# Interface mutations in a minibinder against a thioredoxin-like protein

The target is a thioredoxin-like fold domain-containing protein from Rhodocyclales.

Target sequence: MARRDSREAMTILEGADMLRHLAGLLGGLILACSPALALDASGILPAVDLRSEATAAARAGAPLVVIFSRDDCKFCKAIKRDYLLPMSRQPRHRDRLVVREVRQDSEQVLTGFSGEKTSHASFARSEKVKLVPVVAFYGPEGKPLAEPIVGARLPDFYQSYLDDGVEAASRKLQKR

Starting minibinder sequence: PEPEIIQFQFDPDPDDTPEEIRRKIRDYFRQNLLVDEFRLPGSPIVVVEYPNPDNPDDFDYLYYDLRTGRFR

A model of the two together, with the target as the first chain:
């Protein structure tokens, strides 16, 4: 049943008229909520519950992608800004991964993969993270889904390492 | 051929001497050499940044050749 002409594509775009009305409200709401949206300059959310976050990601066929970082790490900030944030927002990528940050230098409380109470620093230590950045790919129960990407990498190959890791992780989720 | 550059920040223990920092970095990479992850044929060069213990607003840098195990 392929009645595909540009009319349905335009109807989908014309459906954006309803979203344009909501976008006006959303625009106002965004301004009202600007402090909350500015709380994380990178736009990458900190992990709060690794078990629930990895399980929810896997339900959508996606890995939980964790960047291990530090507040004073310029290499980490660049990876978050230039790669992970765009991937989390762009339509071609955003459904293929869930991105969270674990800060090696933070005692922020974190629920671990077994439901245990831990912290960002303690979890990073248990994962043997000694240098940052590290990007790891987790499934439910903390199953490693791909080789972690260790360090920021040049010349400009880093996107290909991310794409390969996400693809490998997705395949492993399908195989169980 | 142009080598791949791998950039890190390392947080040393407060008591680490420069020699201990070099040893910890060498041990980490010798135990975790990730040759298959590198896309260029040259020996990867690791750039490690760490805070200077005597001048905390500054960073020191180490350059480590991943395959040869030598610092520069």
């Amino acid at each position: 049943m392929a009645r595909r002409d540009s009319r349905e594509a335009m109807t989908i775009l014309e459906g954006a008229d309803m979203l344009r009305h909501l976008a006006g409200l959303l625009g106002g709401l965004i301004l009202a909520c600007s402090p909350a949206l500015a709380l994380d300059a990178s736009g990458i959310l900190p992990a709060v519950d690794l078990r629930s976050e990895a399980t929810a990601a896997a339900r959508a066929g996606a890995p939980l992608v964790v960047i291990f970082s530090r507040d004073d790490c310029k290499f980490c900030k660049a990876i978050k800004r230039d790669y992970l944030l765009p991937m989390s927002r762009q339509p071609r990528h955003r459904d293929r991964l869930v991105v969270r940050e674990v800060r090696q230098d933070s005692e922020q409380v974190l629920t671990g993969f077994s439901g245990e109470k831990t912290s960002h620093a303690s979890f990073a230590r248990s994962e043997k993270v000694k240098l940052v950045p590290v990007v790891a790919f987790y499934g439910p129960e903390g199953k490693p889904l791909a080789e972690p990407i260790v360090g920021a990498r040049l010349p400009d190959f880093y996107q290909s390492y991310l794409d390969d890791g996400v693809e490998a992780a997705s395949r492993k989720l399908q195989k169980r | 051929p142009e080598p791949e550059i791998i950039q890190f920040q390392f947080d040393p223990d407060p008591d680490d001497t420069p020699e201990e920092i070099r040893r910890k970095i060498r041990d980490y990479f010798r135990q975790n050499l990730l040759v298959d992850e590198f896309r260029l044929p040259g020996s990867p060069i690791v750039v490690v940044e760490y805070p200077n213990p005597d001048n905390p607003d500054d960073f020191d840098y180490l350059y480590y050749d991943l395959r040869t195990g030598r610092f520069r």

All structures and binding effects described here are computed predictions, and none has been measured.

## Phe59Leu

The first design shortens Phe59, a residue on the binder's third strand that only grazes target Asp72. It scores below the starting sequence, which remains the parent. Leu59 makes no lasting contact with the target, and binder Gln9 loses its hydrogen bond to target Arg70. The ring may help position nearby side chains, since its own contact seems too slight to explain the result.

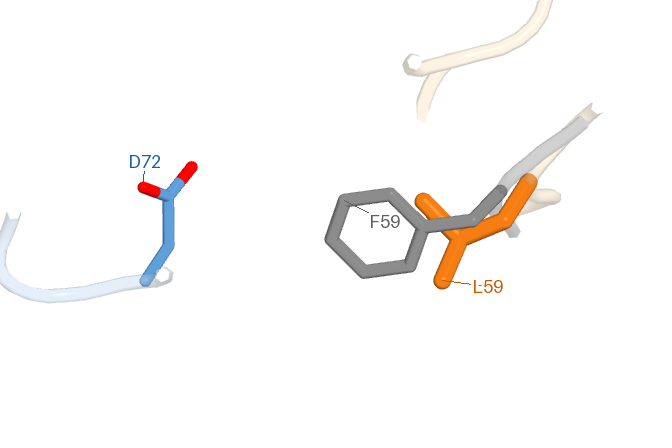
Phe59Leu is shown with the old side chain in gray, the new one in orange and target Asp72 in blue. In every panel, a dashed line is a polar contact in that particular model; the text follows the consensus of the predictions, so the two can differ.

## Phe8Trp

Phe8, on the binder's first strand, rests against target Leu131, Val150 and Gly151. With tryptophan in its place, predicted binding is much weaker, and the mutation is dropped. No reliable bound structure emerges. The larger indole ring probably does not fit where this strand runs close to the target backbone.

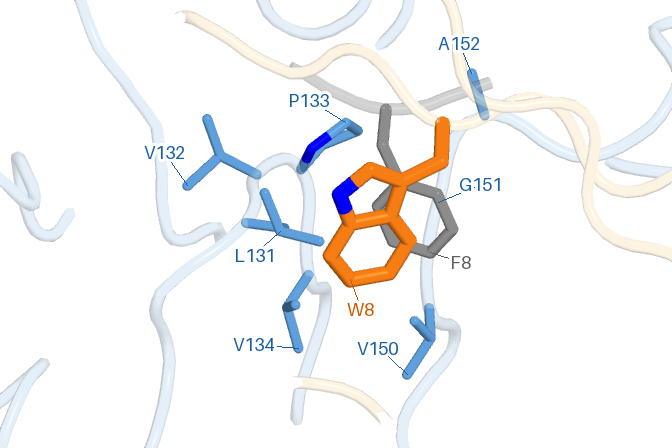
Phe8Trp is shown among target residues including Leu131, Val132, Val150 and Gly151.

## Gln9Phe, Asp11Ala, Glu37Ile and Pro51Arg

On the binder's first strand, Gln9 hydrogen-bonds to target Arg70 and the Asp72 backbone, touches Cys73, and pairs its backbone with that of Val132. In the binder's loops, Asp11 forms a salt bridge with target Arg70, and Glu37 sits near the like charge of target Glu147. Pro51, on the second strand, has no regular partner.

Together the mutations are computed to be strongly unfavorable, and the parent sequence stands. The binder cannot be placed with confidence. Removing both polar links to Arg70 could contribute, as could the bulk of Phe9, but this design does not separate them.

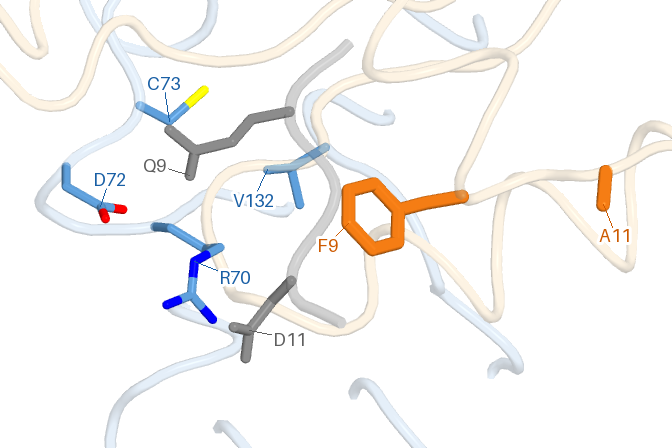
Gln9Phe and Asp11Ala are overlaid on the parent's pose beside target Arg70, Asp72, Cys73 and Val132.

## Gln9Met

This mutation replaces the amide of binder Gln9, which bonds to target Arg70 and Asp72, with a nonpolar chain of similar length. Predicted affinity is essentially unchanged, and glutamine is retained. Met9 gives up the side-chain hydrogen bonds but still lies against target Asp72 and Cys73 and keeps the backbone bond to Val132. A slender, flexible shape therefore seems to matter more here than the amide.

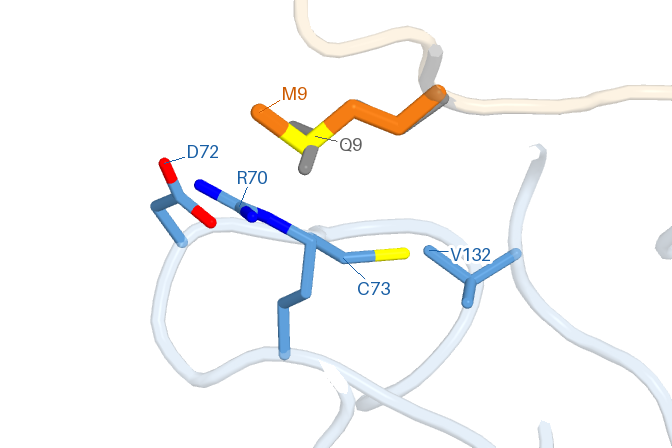
Gln9Met is shown with target Arg70, Asp72, Cys73 and Val132.

## Gln7Phe, Glu37Leu, Phe38Gln and Asp58Arg

Binder Gln7, on the first strand, touches target Phe75 and shares a backbone hydrogen bond with Ala152. Among the binder's loop residues, Glu37 lies near target Glu147, Phe38 brushes target Arg153 and Tyr161, and Asp58 makes no consistent contact. The modelled interface deteriorates, and the set is not carried forward.

Phe7 extends its packing to target Ala152 and Leu154, Leu37 meets target Val150, and binder Asp36 gains a salt bridge to target Arg153. However, binder Arg39 loses its salt bridge to target Asp164, and binder Leu40 leaves target Phe157. Disturbance of this loop plausibly outweighs the gains, although no single mutation can be blamed.

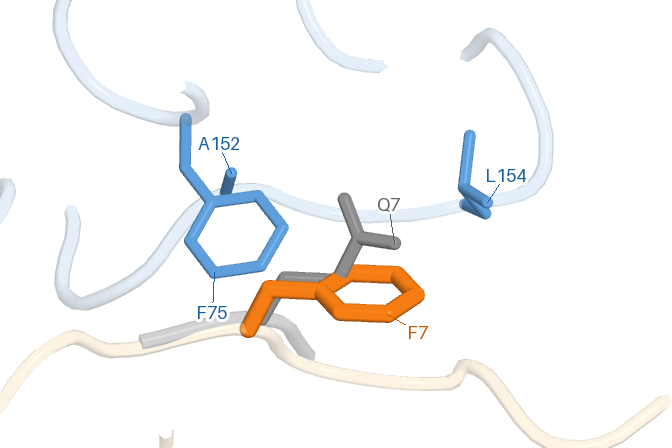
Gln7Phe is shown with target Phe75, Ala152 and Leu154.

## Ile6Tyr, Gln9Tyr, Phe10Glu and Phe38Trp

Along the binder's first strand, Ile6 contacts target Gly151, Gln9 lies against target Asp72 and Cys73, and Phe10 covers target Leu131. Binder Phe38 has only its glancing loop contacts. The design scores far below the parent sequence and is discarded. It has no dependable pose, but larger rings may crowd the strand, and a carboxylate is generally a poor neighbor for a leucine side chain.

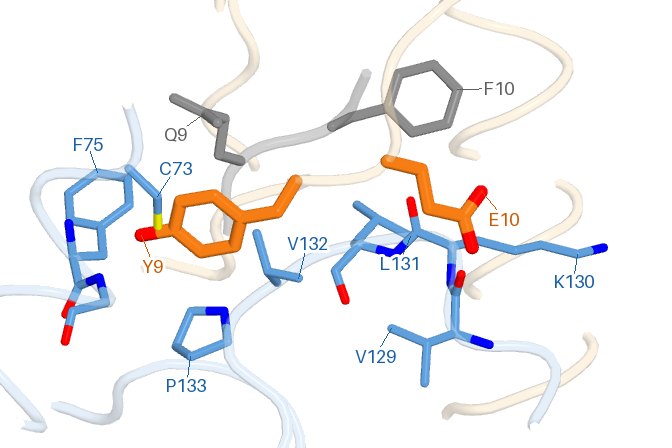
Gln9Tyr and Phe10Glu are superimposed on the parent's pose, with target residues including Cys73, Phe75, Lys130 and Leu131.

## Gln9Gly, Glu37Ile, Arg39Tyr and Tyr61Gln

Besides changing binder Gln9 next to target Asp72 and binder Glu37 near target Glu147, this design alters Arg39 and Tyr61. Arg39 reaches from a binder loop to a target helix, where it rests on Phe157 and Tyr161, hydrogen-bonds to Ser160 and pairs with Asp164. Tyr61, on the binder's third strand, hydrogen-bonds to target Lys74.

Predicted affinity falls sharply, so the parent sequence is kept. The bound arrangement is uncertain. Likely costs include the loss of the Arg39 charge and a strand loosened by glycine, though neither is tested alone.

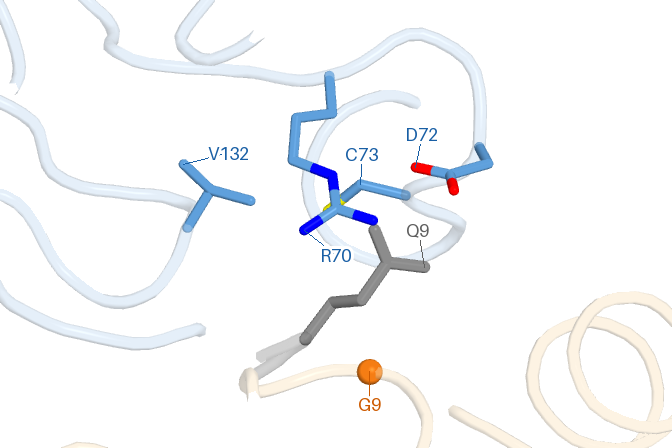
Gln9Gly is shown beside target Arg70, Asp72, Cys73 and Val132.

## Asn32Gln, Asp36Ser, Ser43Pro and Glu49Arg

Asn32, Asp36 and Ser43 occupy binder loops and have no persistent contact with the target. Glu49, on the second strand, forms a salt bridge with target Lys74 and touches Phe75. Predicted binding is stronger, and this design becomes the parent sequence.

Arg49 hydrogen-bonds to the backbone of target Asp72 and lies along Lys74 and Phe75, despite sharing the lysine's positive charge. Gln32 just reaches target Lys128, while Ser36 and Pro43 find no regular partners. Binder Phe29 now contacts target Leu131, and binder Gln9 packs against target Val132 while losing its hydrogen bonds to Arg70 and Asp72. The reach of arginine may compensate for the lost salt bridge, or proline may stiffen its loop, but the gain can be credited only to the set.

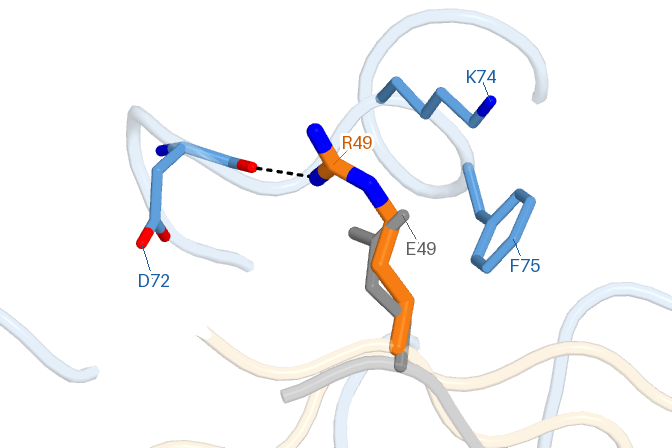
Glu49Arg is shown with target Asp72, Lys74 and Phe75.

## Phe8Gln

The ring of binder Phe8, which contacts target Leu131, Val150 and Gly151, gives way to a narrower, polar side chain. The modelled interface improves, and the mutation joins the parent sequence.

Gln8 hydrogen-bonds to the target backbone at Leu131 and Pro133 and fits against Leu131, Val132 and Gly151. Binder Ile6 shifts from target Gly151 to Val150, and binder Gln7 adds packing against target Ala152 and Leu154, although binder Gln9 loses its packing against target Val132. This seemingly hydrophobic site apparently offers backbone groups that an amide can satisfy and a phenyl ring cannot. Limited room would also agree with the tryptophan result.

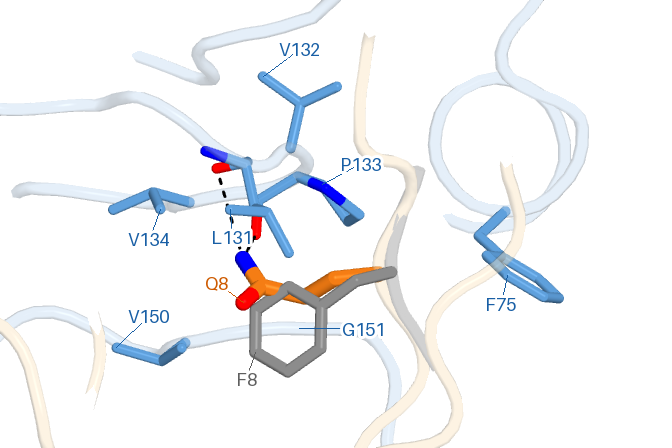
Phe8Gln is shown among target residues including Leu131, Val132, Pro133 and Gly151.

## Gln9Phe

In the new parent sequence, Gln9 hydrogen-bonds to the side chain and backbone of target Asp72, touches Cys73 and keeps its backbone bond to Val132. Phenylalanine at this position is computed to be highly unfavorable and is not adopted. No trustworthy pose is found. Because methionine is tolerated in the earlier background, a wide, rigid ring is a likelier cause than the missing amide.

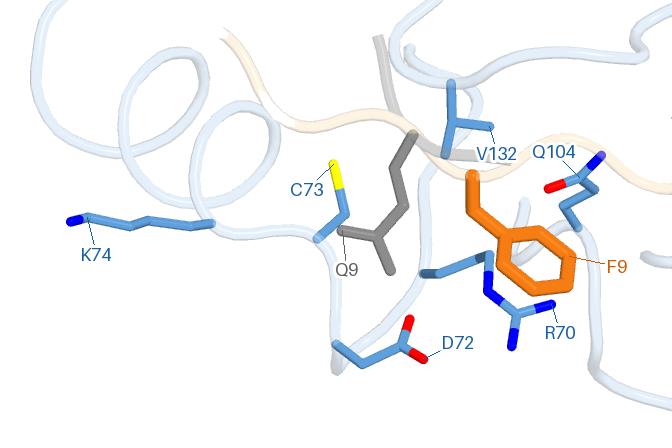
Gln9Phe is shown with target residues including Arg70, Asp72, Cys73 and Val132.

## Ile5Gln, Phe10Leu, Tyr28Phe and Tyr61His

Ile5, on the binder's first strand, meets target Leu154 through both packing and a backbone hydrogen bond. Binder Phe10 and the helix residue Tyr28 rest on target Lys130 and Leu131, while binder Tyr61 bonds to target Lys74. Predicted binding is far weaker, and the parent sequence is unchanged. The pose is too uncertain to assign contacts. Reduced hydrophobic cover over target Leu154 and Leu131 is one possible explanation.

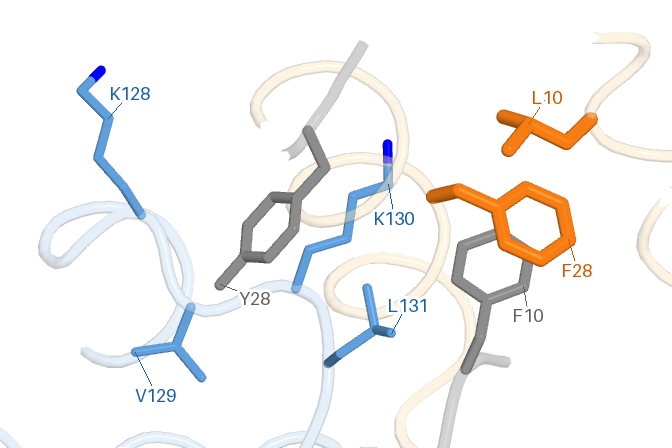
Tyr28Phe and Phe10Leu are overlaid on the parent's pose near target Lys128, Val129, Lys130 and Leu131.

## Ile5Gln, Gln7Leu, Leu34Tyr and Val48Tyr

Binder Ile5 and Gln7 pair with the target backbone at Leu154 and Ala152, respectively. Leu34, in a binder loop, touches target Val129, and Val48, on the second strand, touches target Leu131. The modelled interface deteriorates severely, and the mutations are set aside. No clear binding mode remains. Tyrosine may be too large for position 48. Ile5Gln, shared with the preceding design, is also a suspect but is never isolated.

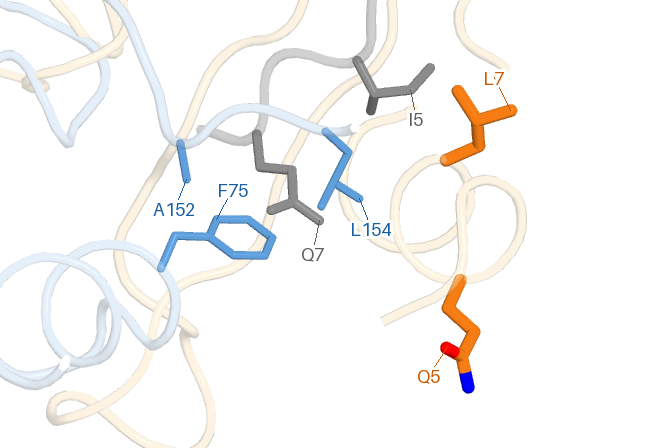
Gln7Leu and Ile5Gln are superimposed on the parent's pose with target Phe75, Ala152 and Leu154.

## Leu34Pro

Proline replaces binder Leu34, the loop residue that leans on target Val129. The design scores about level with the parent sequence, which keeps its leucine. Pro34 has no sustained contact with the target, suggesting that the packing against Val129 contributes little or that a stiffer loop offsets its loss.

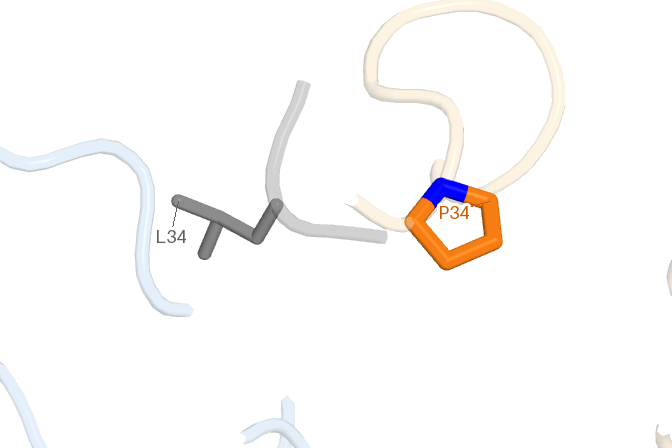
Leu34Pro is shown with the parent binder overlaid on the new pose and no target residue near enough to draw.

## Phe38Glu

Binder Phe38, which only skims target Arg153 and Tyr161, is exchanged for an acidic residue. Predicted affinity falls, and phenylalanine stays. Glu38 finds no stable partner on the target. Binder Glu4 gains packing against target Arg153, but binder Ile6 leaves target Val150, and binder Arg39 loses its contact with target Phe157 and its side-chain bond to Ser160. The ring probably acts indirectly, supporting the loop that presents Arg39.

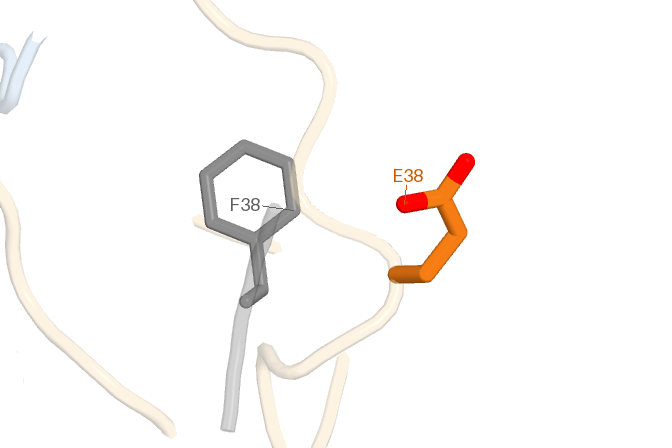
Phe38Glu is shown with the parent binder superimposed on the new pose, where no target residue is within drawing range.

## Gln8His, Phe38Tyr, Arg39Asn and Val48Ile

Binder Gln8 bonds to the target backbone at Leu131 and Pro133, and binder Val48 also touches Leu131. In the binder's loop, Phe38 sits at the edge of the interface and Arg39 engages the target helix from Phe157 to Asp164. The design scores far below the parent sequence and is not retained. Its placement is unreliable. Histidine may not reproduce the glutamine's hydrogen bonds, and the short, neutral asparagine cannot form a salt bridge with Asp164, but their separate effects are unknown.

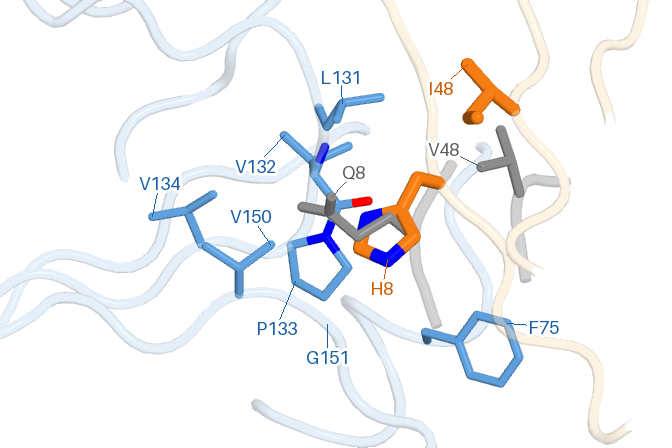
Gln8His and Val48Ile are shown with target residues including Phe75, Leu131, Pro133 and Gly151.

## Glu4Phe

Glu4, in the loop before the binder's first strand, forms a salt bridge with target Arg153 and both touches and hydrogen-bonds to Tyr161. With phenylalanine here, predicted affinity falls steeply, and the mutation is rejected. Phe4 lies against target Arg153, Phe157 and Tyr161 without the polar bonds. Along the strand, binder Ile6, Gln7 and Gln9 lose packing against target Arg153, Leu154 and Asp72, respectively. The carboxylate appears to anchor the strand in a way that aromatic packing does not.

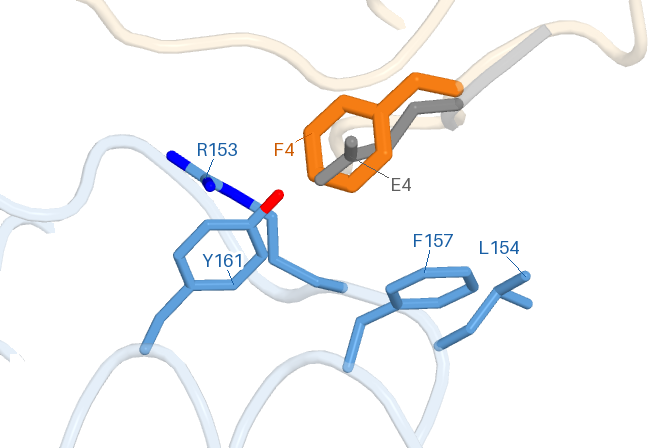
Glu4Phe is shown with target Arg153, Leu154, Phe157 and Tyr161.

## Final sequence and predicted preferences of the target

The best design carries Phe8Gln, Asn32Gln, Asp36Ser, Ser43Pro and Glu49Arg. It scores far above the starting sequence, and its interface is modelled with confidence.

Final sequence: PEPEIIQQQFDPDPDDTPEEIRRKIRDYFRQQLLVSEFRLPGPPIVVVRYPNPDNPDDFDYLYYDLRTGRFR

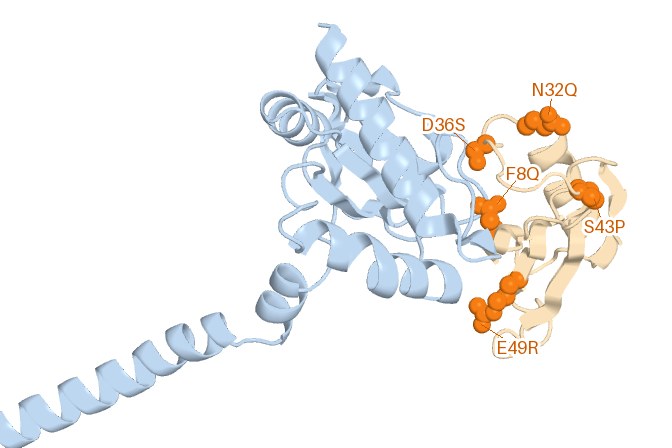
The final complex is shown with the target in pale blue, the binder in pale orange and the side chains that differ from the start as orange spheres.

The predictions favor a binder strand whose positions 5, 7 and 9 pair with the target backbone at Leu154, Ala152 and Val132. Position 8 does best with glutamine, whose amide reaches further backbone groups, and position 9 accepts a slender chain such as glutamine or methionine. Hydrophobic binder residues Phe10, Tyr28, Phe29 and Val48 surround target Leu131, although none is tested alone.

Around this strand, the favored design places acidic Glu4 against target Arg153 and Tyr161, acidic Asp11 against target Arg70, and the long, basic Arg39 against the target helix bearing Asp164. Binder Arg49 and Tyr61 meet target Lys74. Of these, only Glu4 is supported by a single mutation.

The predictions argue against tryptophan at binder position 8, phenylalanine at positions 4 and 9, and replacing Phe38 with glutamate or Phe59 with leucine. The latter rings hardly touch the target but seem to support residues that do.